# Tuning a minibinder against the leucine-responsive regulatory protein

Target, the bacterial leucine-responsive regulatory protein: MRAASADLDSVDRQLLALLKRDARQPVLALARGVGLSRSAVQDRLARLRASGVIRRFTIDTTGPAEAGGTRAYLFVRIDGRPCARVIPGLAGLPEVESCDHVAGPMDVVLTVRTKDMPAVSALRDRILAMPGIATVAVAAVMKSHLAASQGGTGELALAAG

Starting minibinder, 63 residues: GNITRKEFEELFEEWAKENPEYAKFFKLGPAPDGDFYVFQDEDHYNPKPLYSVYDFLKEKIEQ

Predicted starting complex, target first:
Amino acid sequence: MRAASADLDSVDRQLLALLKRDARQPVLALARGVGLSRSAVQDRLARLRASGVIRRFTIDTTGPAEAGGTRAYLFVRIDGRPCARVIPGLAGLPEVESCDHVAGPMDVVLTVRTKDMPAVSALRDRILAMPGIATVAVAAVMKSHLAASQGGTGELALAAG
Amino acid sequence: GNITRKEFEELFEEWAKENPEYAKFFKLGPAPDGDFYVFQDEDHYNPKPLYSVYDFLKEKIEQ
Repeated sequence: MRAASADLDSVDRQLLALLKRDARQPVLALARGVGLSRSAVQDRLARLRASGVIRRFTIDTTGPAEAGGTRAYLFVRIDGRPCARVIPGLAGLPEVESCDHVAGPMDVVLTVRTKDMPAVSALRDRILAMPGIATVAVAAVMKSHLAASQGGTGELALAAG
Repeated sequence: GNITRKEFEELFEEWAKENPEYAKFFKLGPAPDGDFYVFQDEDHYNPKPLYSVYDFLKEKIEQ
């Protein structure tokens, strides 16, 4: 028996693509979409979930429903050591919602959420104290817009440079 | 959101008039259709004016 991601066939990838667009599709619609019986699709979905290829189903919400707290971007420059040595420690911080290694004047862009601005500042100080961190710049987010889904990390790095 | 980028810039300039010694160390984010944010230069990080500009802008935007 082989491990999950190395063993995905074209039907598995088609099922994942359909689910990414609408995870609430009935199994019959998925079966029609990939040209298999309902039971064959159910068996594949069970395998994809058991193997961890499908980790969970979740929702994406907007604005006021997302809850309070303070959002910020932290722009991190690493002190010349390999980024692979530093990034796991950054990505593992509970305040960090995303951690992107970027090309540009900064090495890493973090999106963070804390209870307030003093907590953002405390987080910045904690990160700056970590081994391998040269600098940390802060961008305090006043308002989030939903028009652009996930393309902003590179632009933020350029704005910081 | 109901404020424009121009309105956001005008609010920042209102704060900047009262805080000229700090304002030059802040930049406004570049995304008219994206997030409105205030960036502080890492070489001049100072939490007091950062809290000040954040509180001022947040209050005005939420009105």

In the starting model, the binder's second strand ran alongside a target strand, with binder F36, V38 and Q40 making backbone hydrogen bonds to the target stretch from V138 to K143. Binder Y37 and F39 lay against target Y73 and F75, and binder D35 formed a salt bridge with target R71. The binder's second helix covered a largely nonpolar patch that included target M117, V138, A140 and M142.

All structures here were modeled, so every effect on binding is a prediction, with no measurement behind it. Each round was built on, and compared with, the best design so far, called the reference.

## Round 1: L57A

The L57A substitution in the binder's second helix reduced predicted binding. L57 had rested against target M142, and the alanine variant could not be placed reliably on the target. Alanine is probably too short to cover that methionine as leucine did.

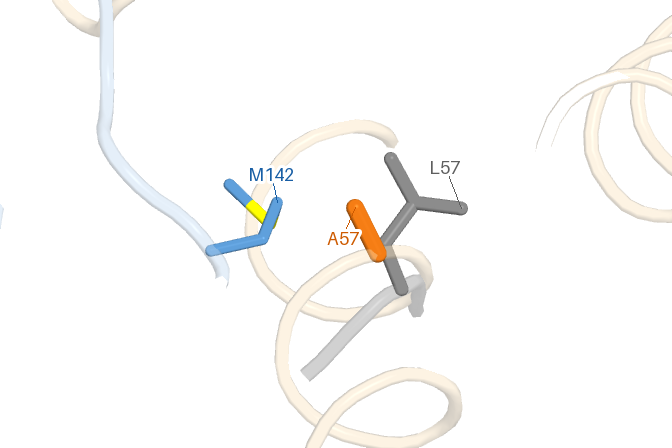
L57A near target M142, overlaid on the reference pose, with the old side chain gray, the new one orange and target residues blue. In every panel, a dashed line is a polar contact in that particular model; the description keeps to bonds found in a majority of the models.

## Round 2: Y45R

With Y45R in a binder loop, the design ranked lower. The tyrosine had hydrogen-bonded to target S121 while lying against R124 and V138, and the variant had no dependable pose. Arginine removed the ring and would have brought a positive charge near target R124, either of which could have hurt.

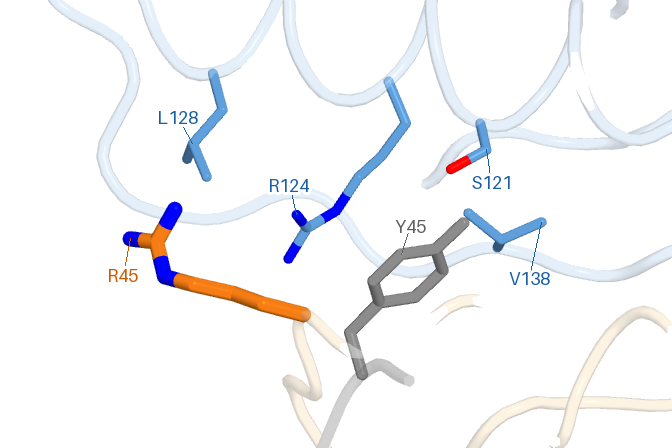
Y45R overlaid on the reference pose, with target S121, R124, L128 and V138.

## Round 3: G1Q and Y54F

Combining G1Q and Y54F gave a poorer predicted binder. The binder's N-terminal G1 had only grazed target K143, whereas Y54, in the second helix, had sat among target T70, M117, A140 and M142. The variant's placement was uncertain, and this round could not separate the added glutamine from the missing hydroxyl.

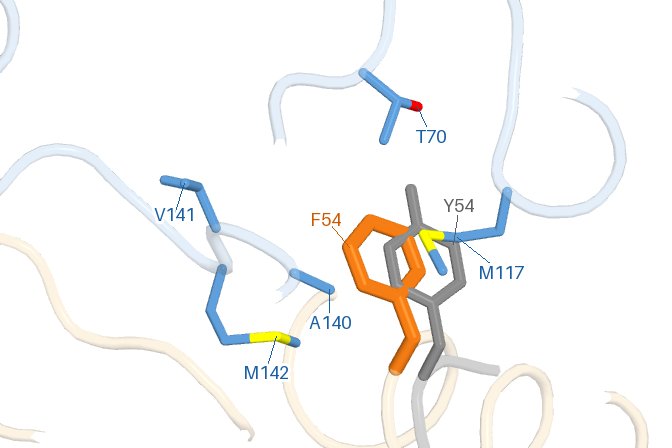
Y54F among target T70, M117, A140 and M142.

## Round 4: D33P and Y54L

The variant with D33P and Y54L was predicted to bind worse. Binder D33, a loop residue, had made only marginal contact with target H145, and no convincing complex emerged after the change. Proline may have strained the loop, or leucine may have filled the space of Y54 poorly.

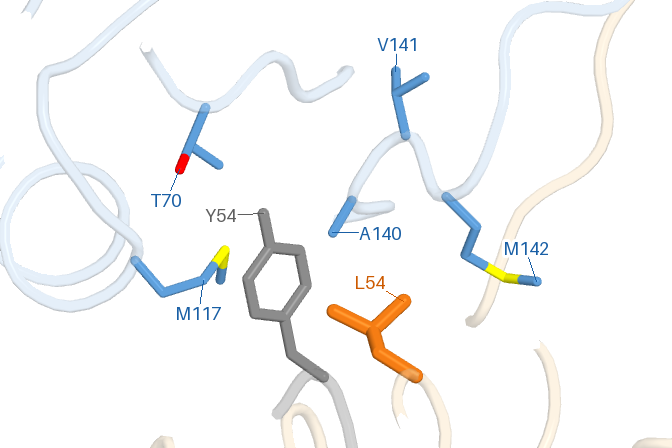
Y54L with target T70, M117, A140 and M142.

## Round 5: P30E

P30E, in the binder's first strand, was predicted to bind far more tightly and became the reference. Neither proline nor glutamate kept up contact with the target, so the contacts did not explain the gain. One possibility lies within the binder: proline lacks a backbone NH and often distorts strands, so replacing it may have steadied the sheet that met the target.

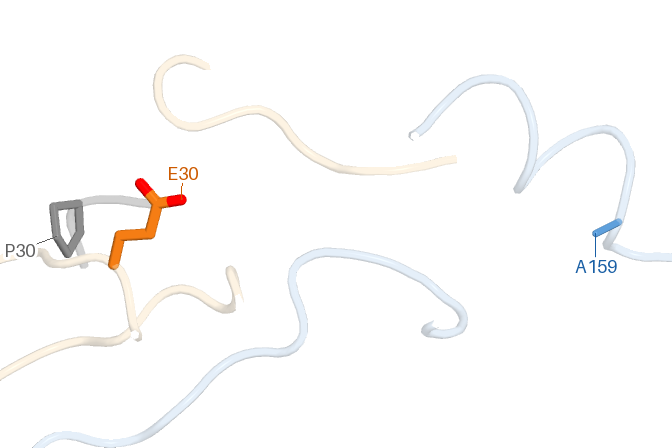
P30E shown with target A159.

## Round 6: I3L and F36R

Adding I3L and F36R to the P30E reference sharply reduced predicted binding. Binder I3, in a loop, had shared a backbone hydrogen bond with target S144. F36 had bonded likewise to target M142, with its ring against S144. Both new residues could in principle keep those bonds, but the variant found no reliable pose, and the cause remained unresolved.

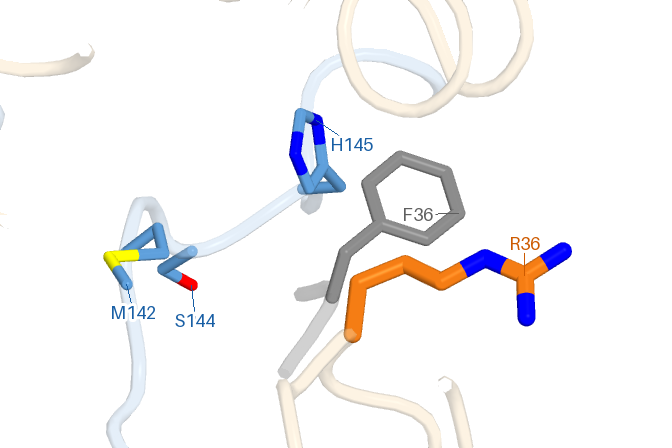
F36R beside target M142, S144 and H145.

## Round 7: Y45Q and Y54E

Together, Y45Q and Y54E ranked far lower. In this reference, binder Y45 still engaged target S121, R124 and V138, and Y54 hydrogen-bonded to target T70 in addition to its nonpolar contacts. The variant's position was poorly defined. Losing either ring, or putting a carboxylate between target M117 and M142, could have been responsible.

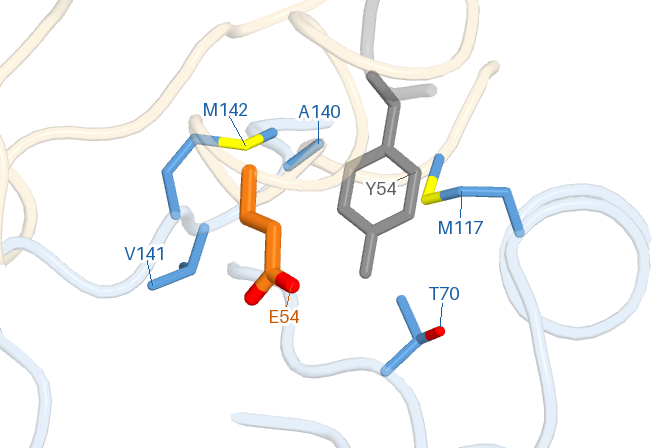
Y54E overlaid on the reference pose, with target T70, M117, A140 and M142.

## Round 8: A31L

A31L, in the first strand, was predicted to bind more weakly. The alanine had touched target Y73, while leucine reached target V141 and L156 instead. Elsewhere, binder Y51 gained a hydrogen bond to target S121. These additions did not account for the decline, though the bulkier side chain may have disturbed a close fit near Y73.

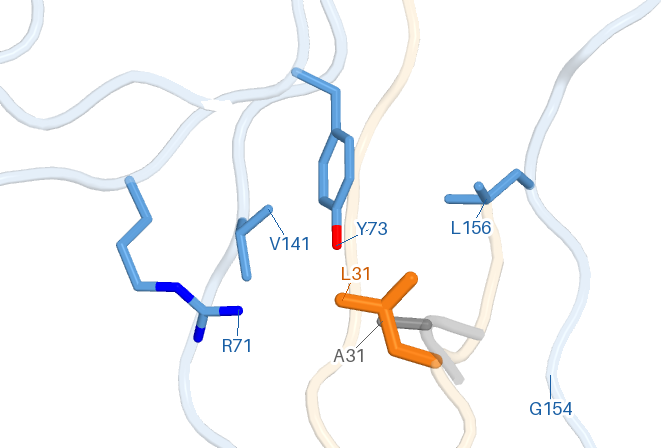
A31L with target Y73, V141 and L156, the old binder overlaid on the new pose.

## Round 9: K58R

Predicted binding was essentially unchanged by K58R, and the reference kept its lysine. Both side chains only brushed target M142 from the second helix, so a swap that preserved the charge plausibly mattered little. Binder Y54 lost its packing against target T70 without evident cost.

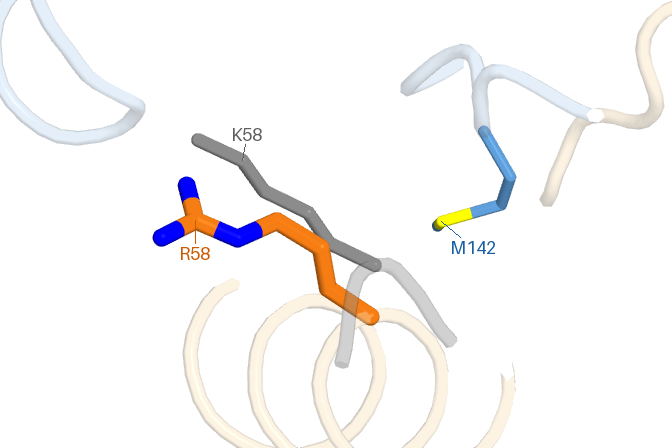
K58R near target M142.

## Round 10: L50I and Y54L

L50I with Y54L, both in the second helix, made a much poorer predicted binder. Binder L50 had touched target M117 and V138, but isoleucine reached only M117. L54 kept target M117 and A140 while losing T70 and M142. Binder Y51 also came away from target S121, although F36 picked up M142. The helix seemingly covered the patch less completely, with neither substitution's share isolated.

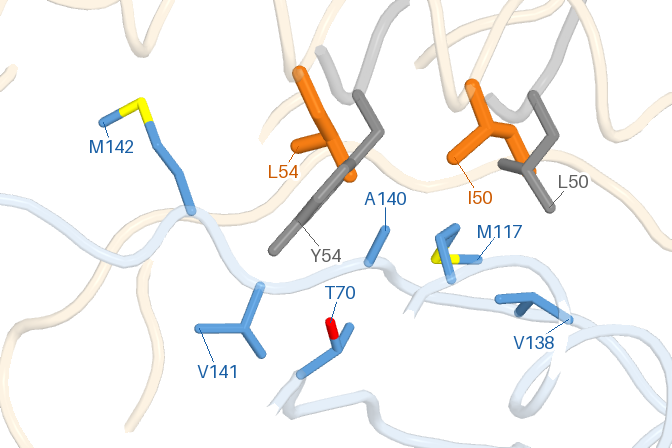
L50I and Y54L with target T70, M117, V138, A140 and M142.

## Round 11: Y54F

On its own, Y54F ranked about level with the reference and was not carried forward. Phenylalanine gave up the hydrogen bond to target T70 but still nestled against T70, M117, A140 and M142. This suggested that the ring did most of the work. It also cast suspicion on G1Q in round 3, although that round used a different reference.

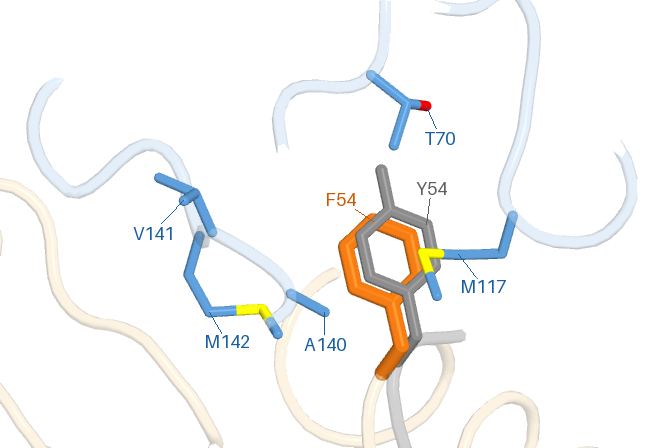
Y54F surrounded by target T70, M117, A140 and M142.

## Round 12: E42K and Y54F

Pairing E42K with Y54F left predicted binding about the same, and neither was kept. Binder E42, in a loop, had formed a salt bridge with target R77 and touched T135 and A137. Lysine met target M106 and A137 instead, while F54 behaved as before. Since even a charge reversal was tolerated, the salt bridge appeared dispensable.

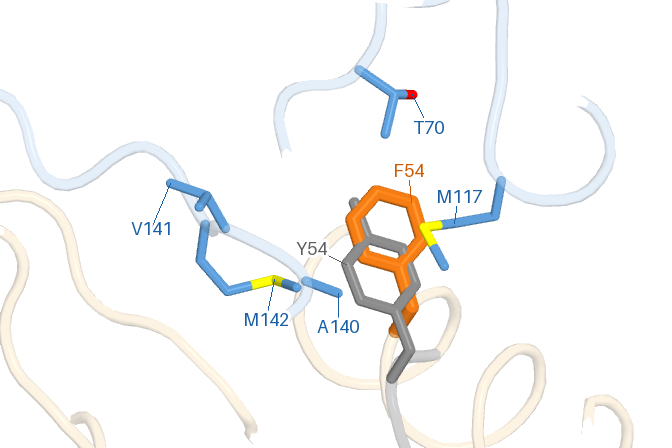
The Y54F substitution of this pair, with target T70, M117, A140 and M142.

## Round 13: Y45Q

Y45Q alone was predicted to bind far worse, and it yielded no trustworthy pose. Glutamine can form hydrogen bonds, as the tyrosine did with target S121, but it offers no broad ring to lay against R124 and V138. This substitution could have been enough to explain round 7, which left the effect of Y54E unknown.

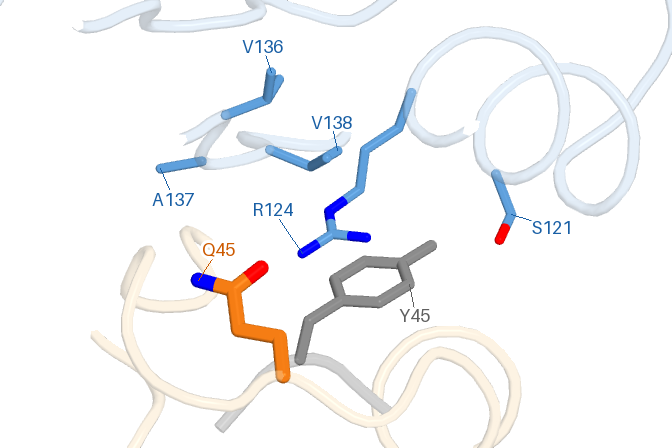
Y45Q with target S121, R124 and V138.

## Round 14: V38I and Y45L

The design carrying V38I and Y45L ranked much lower. In the second strand, I38 kept the backbone bond to target A140 and added contact with M142. L45 made a backbone hydrogen bond to target R124 but lost the tyrosine's interactions. Binder A31, D35 and Y54 also lost packing against target Y73, K143 and T70, respectively. Earlier rounds made Y45L the likelier cause, though V38I was never tested alone.

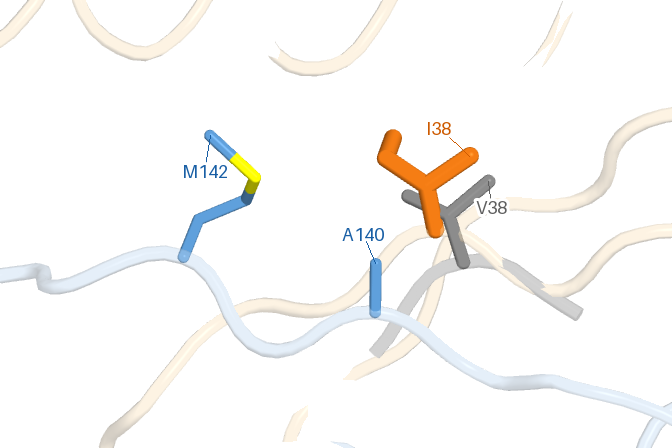
V38I beside target A140 and M142.

## Round 15: F36M and E42P

F36M with E42P improved predicted binding, and both joined P30E in the reference. M36 kept the backbone bond to target M142 but no longer leaned on S144. P42 stayed against target T135 and A137 without the salt bridge to R77. Binder Y37 gained a hydrogen bond to the backbone of target A157, while D35 lost contact with target K143. Proline may have stiffened the loop in a useful shape, but the gain could have come from either substitution.

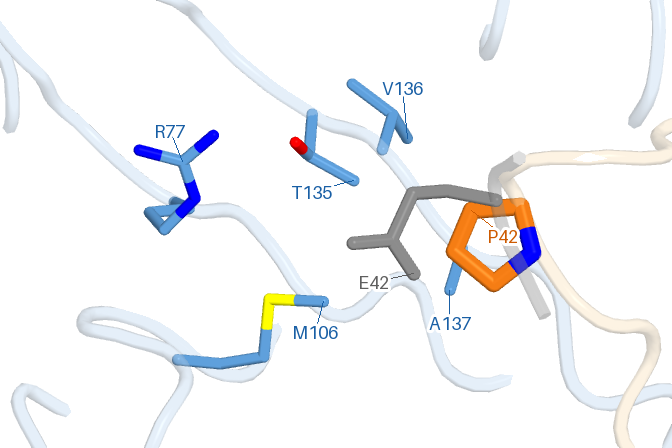
E42P with target R77, M106, T135 and A137.

## Round 16: L28H

L28H, in the first strand, produced a far poorer predicted binder. The leucine had only skimmed target A159, and histidine made no lasting target contact. Farther away, binder P32 lost target E155, and Y37 lost both its contact with target Y73 and its bond to A157. A more polar residue here may have shifted the binder's sheet and loosened the interface indirectly.

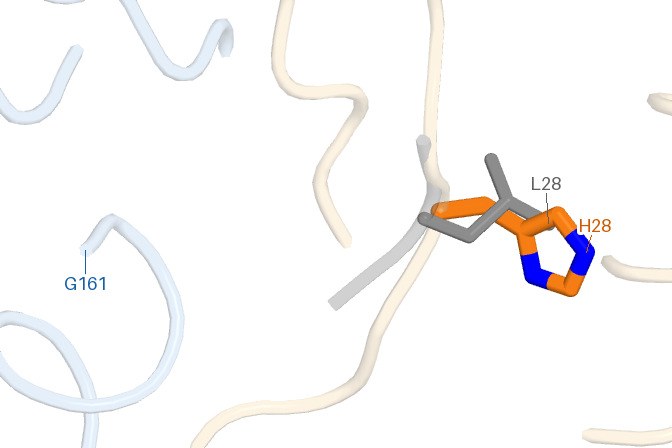
L28H shown with target G161.

## Round 17: A31I and P42Q

Predicted binding fell steeply with A31I and P42Q. Binder A31 had lightly touched target Y73 and L156, and P42 had rested on T135 and A137. The variant could not be placed with confidence. Crowding at position 31 would fit the A31L result, but a more flexible loop at 42 might also have contributed.

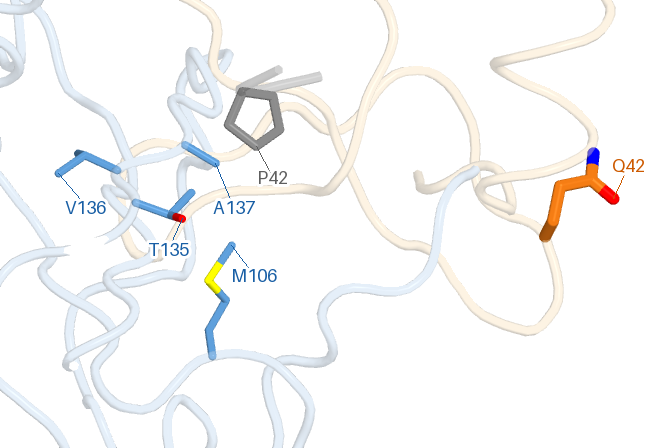
P42Q overlaid on the reference pose, with target M106, T135 and A137.

## Round 18: P42W

P42W ranked far below the reference. Tryptophan retained target T135 and A137 and spread onto F75, V76, R77 and M106, yet binder P32 lost target E155 and Y37 lost its bond to A157. Accommodating the large ring may have displaced the binder, so that a wider local footprint came at the expense of the overall fit.

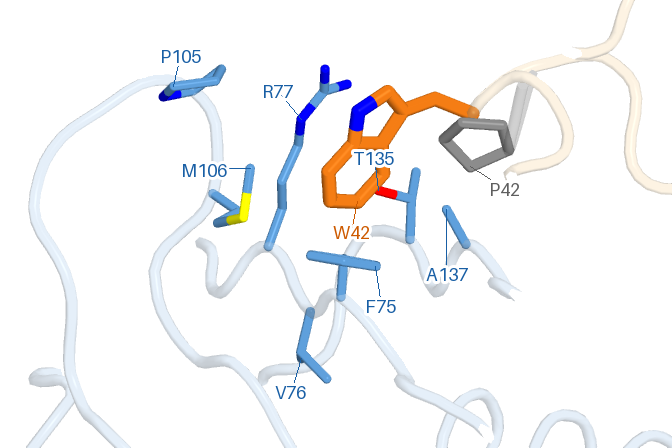
P42W with target F75, R77, M106, T135 and A137, the old binder overlaid on the new pose.

## Round 19: N2S

With N2S, the design was predicted to bind much more weakly. N2, in the binder's N-terminal loop, had lain against target H145, and the serine variant had no well-defined pose. The shorter side chain may have anchored the terminus less well, though that contact hardly explained so large a drop.

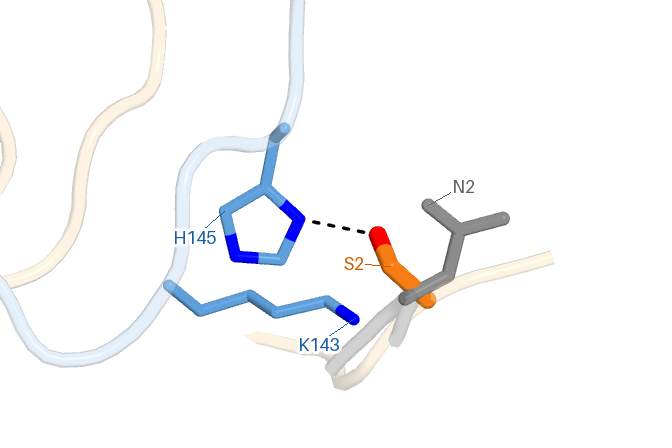
N2S near target K143 and H145.

## The final design and what the target wants

The best design came from round 15 and carried P30E, F36M and E42P. It ranked far higher than the start, with a confidently modeled interface.

Final sequence: GNITRKEFEELFEEWAKENPEYAKFFKLGEAPDGDMYVFQDPDHYNPKPLYSVYDFLKEKIEQ

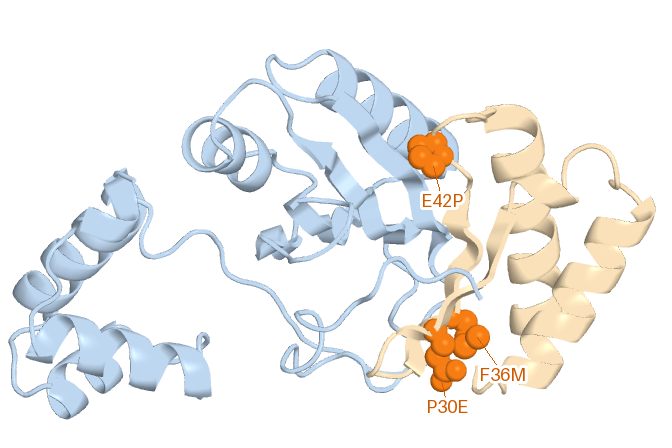
The final complex, with the target pale blue, the binder pale orange and the side chains changed by P30E, F36M and E42P as orange spheres.

The predictions favored a binder that paired with the target's strand through the backbones of positions 36, 38 and 40. Alongside, acidic D35 met target R71, and aromatic Y37 and F39 covered target Y73 and F75, although these three were never varied. The patch around target M117 and M142 was best served by large nonpolar side chains: L50, Y51, L57, I61, F8 and an aromatic ring at 54, where the hydroxyl seemed optional. Tyrosine was preferred at binder position 45, facing target S121, R124 and V138, and every design that replaced it ranked lower.

Around that core, the predictions favored glutamate over proline at binder position 30, leucine at 28, a small residue at 31, asparagine at 2, and M36 together with P42. They argued against shortening L57, removing the ring at 45 or, less certainly, at 54, and adding bulk such as leucine at 31 or tryptophan at 42, even where it touched more of the target.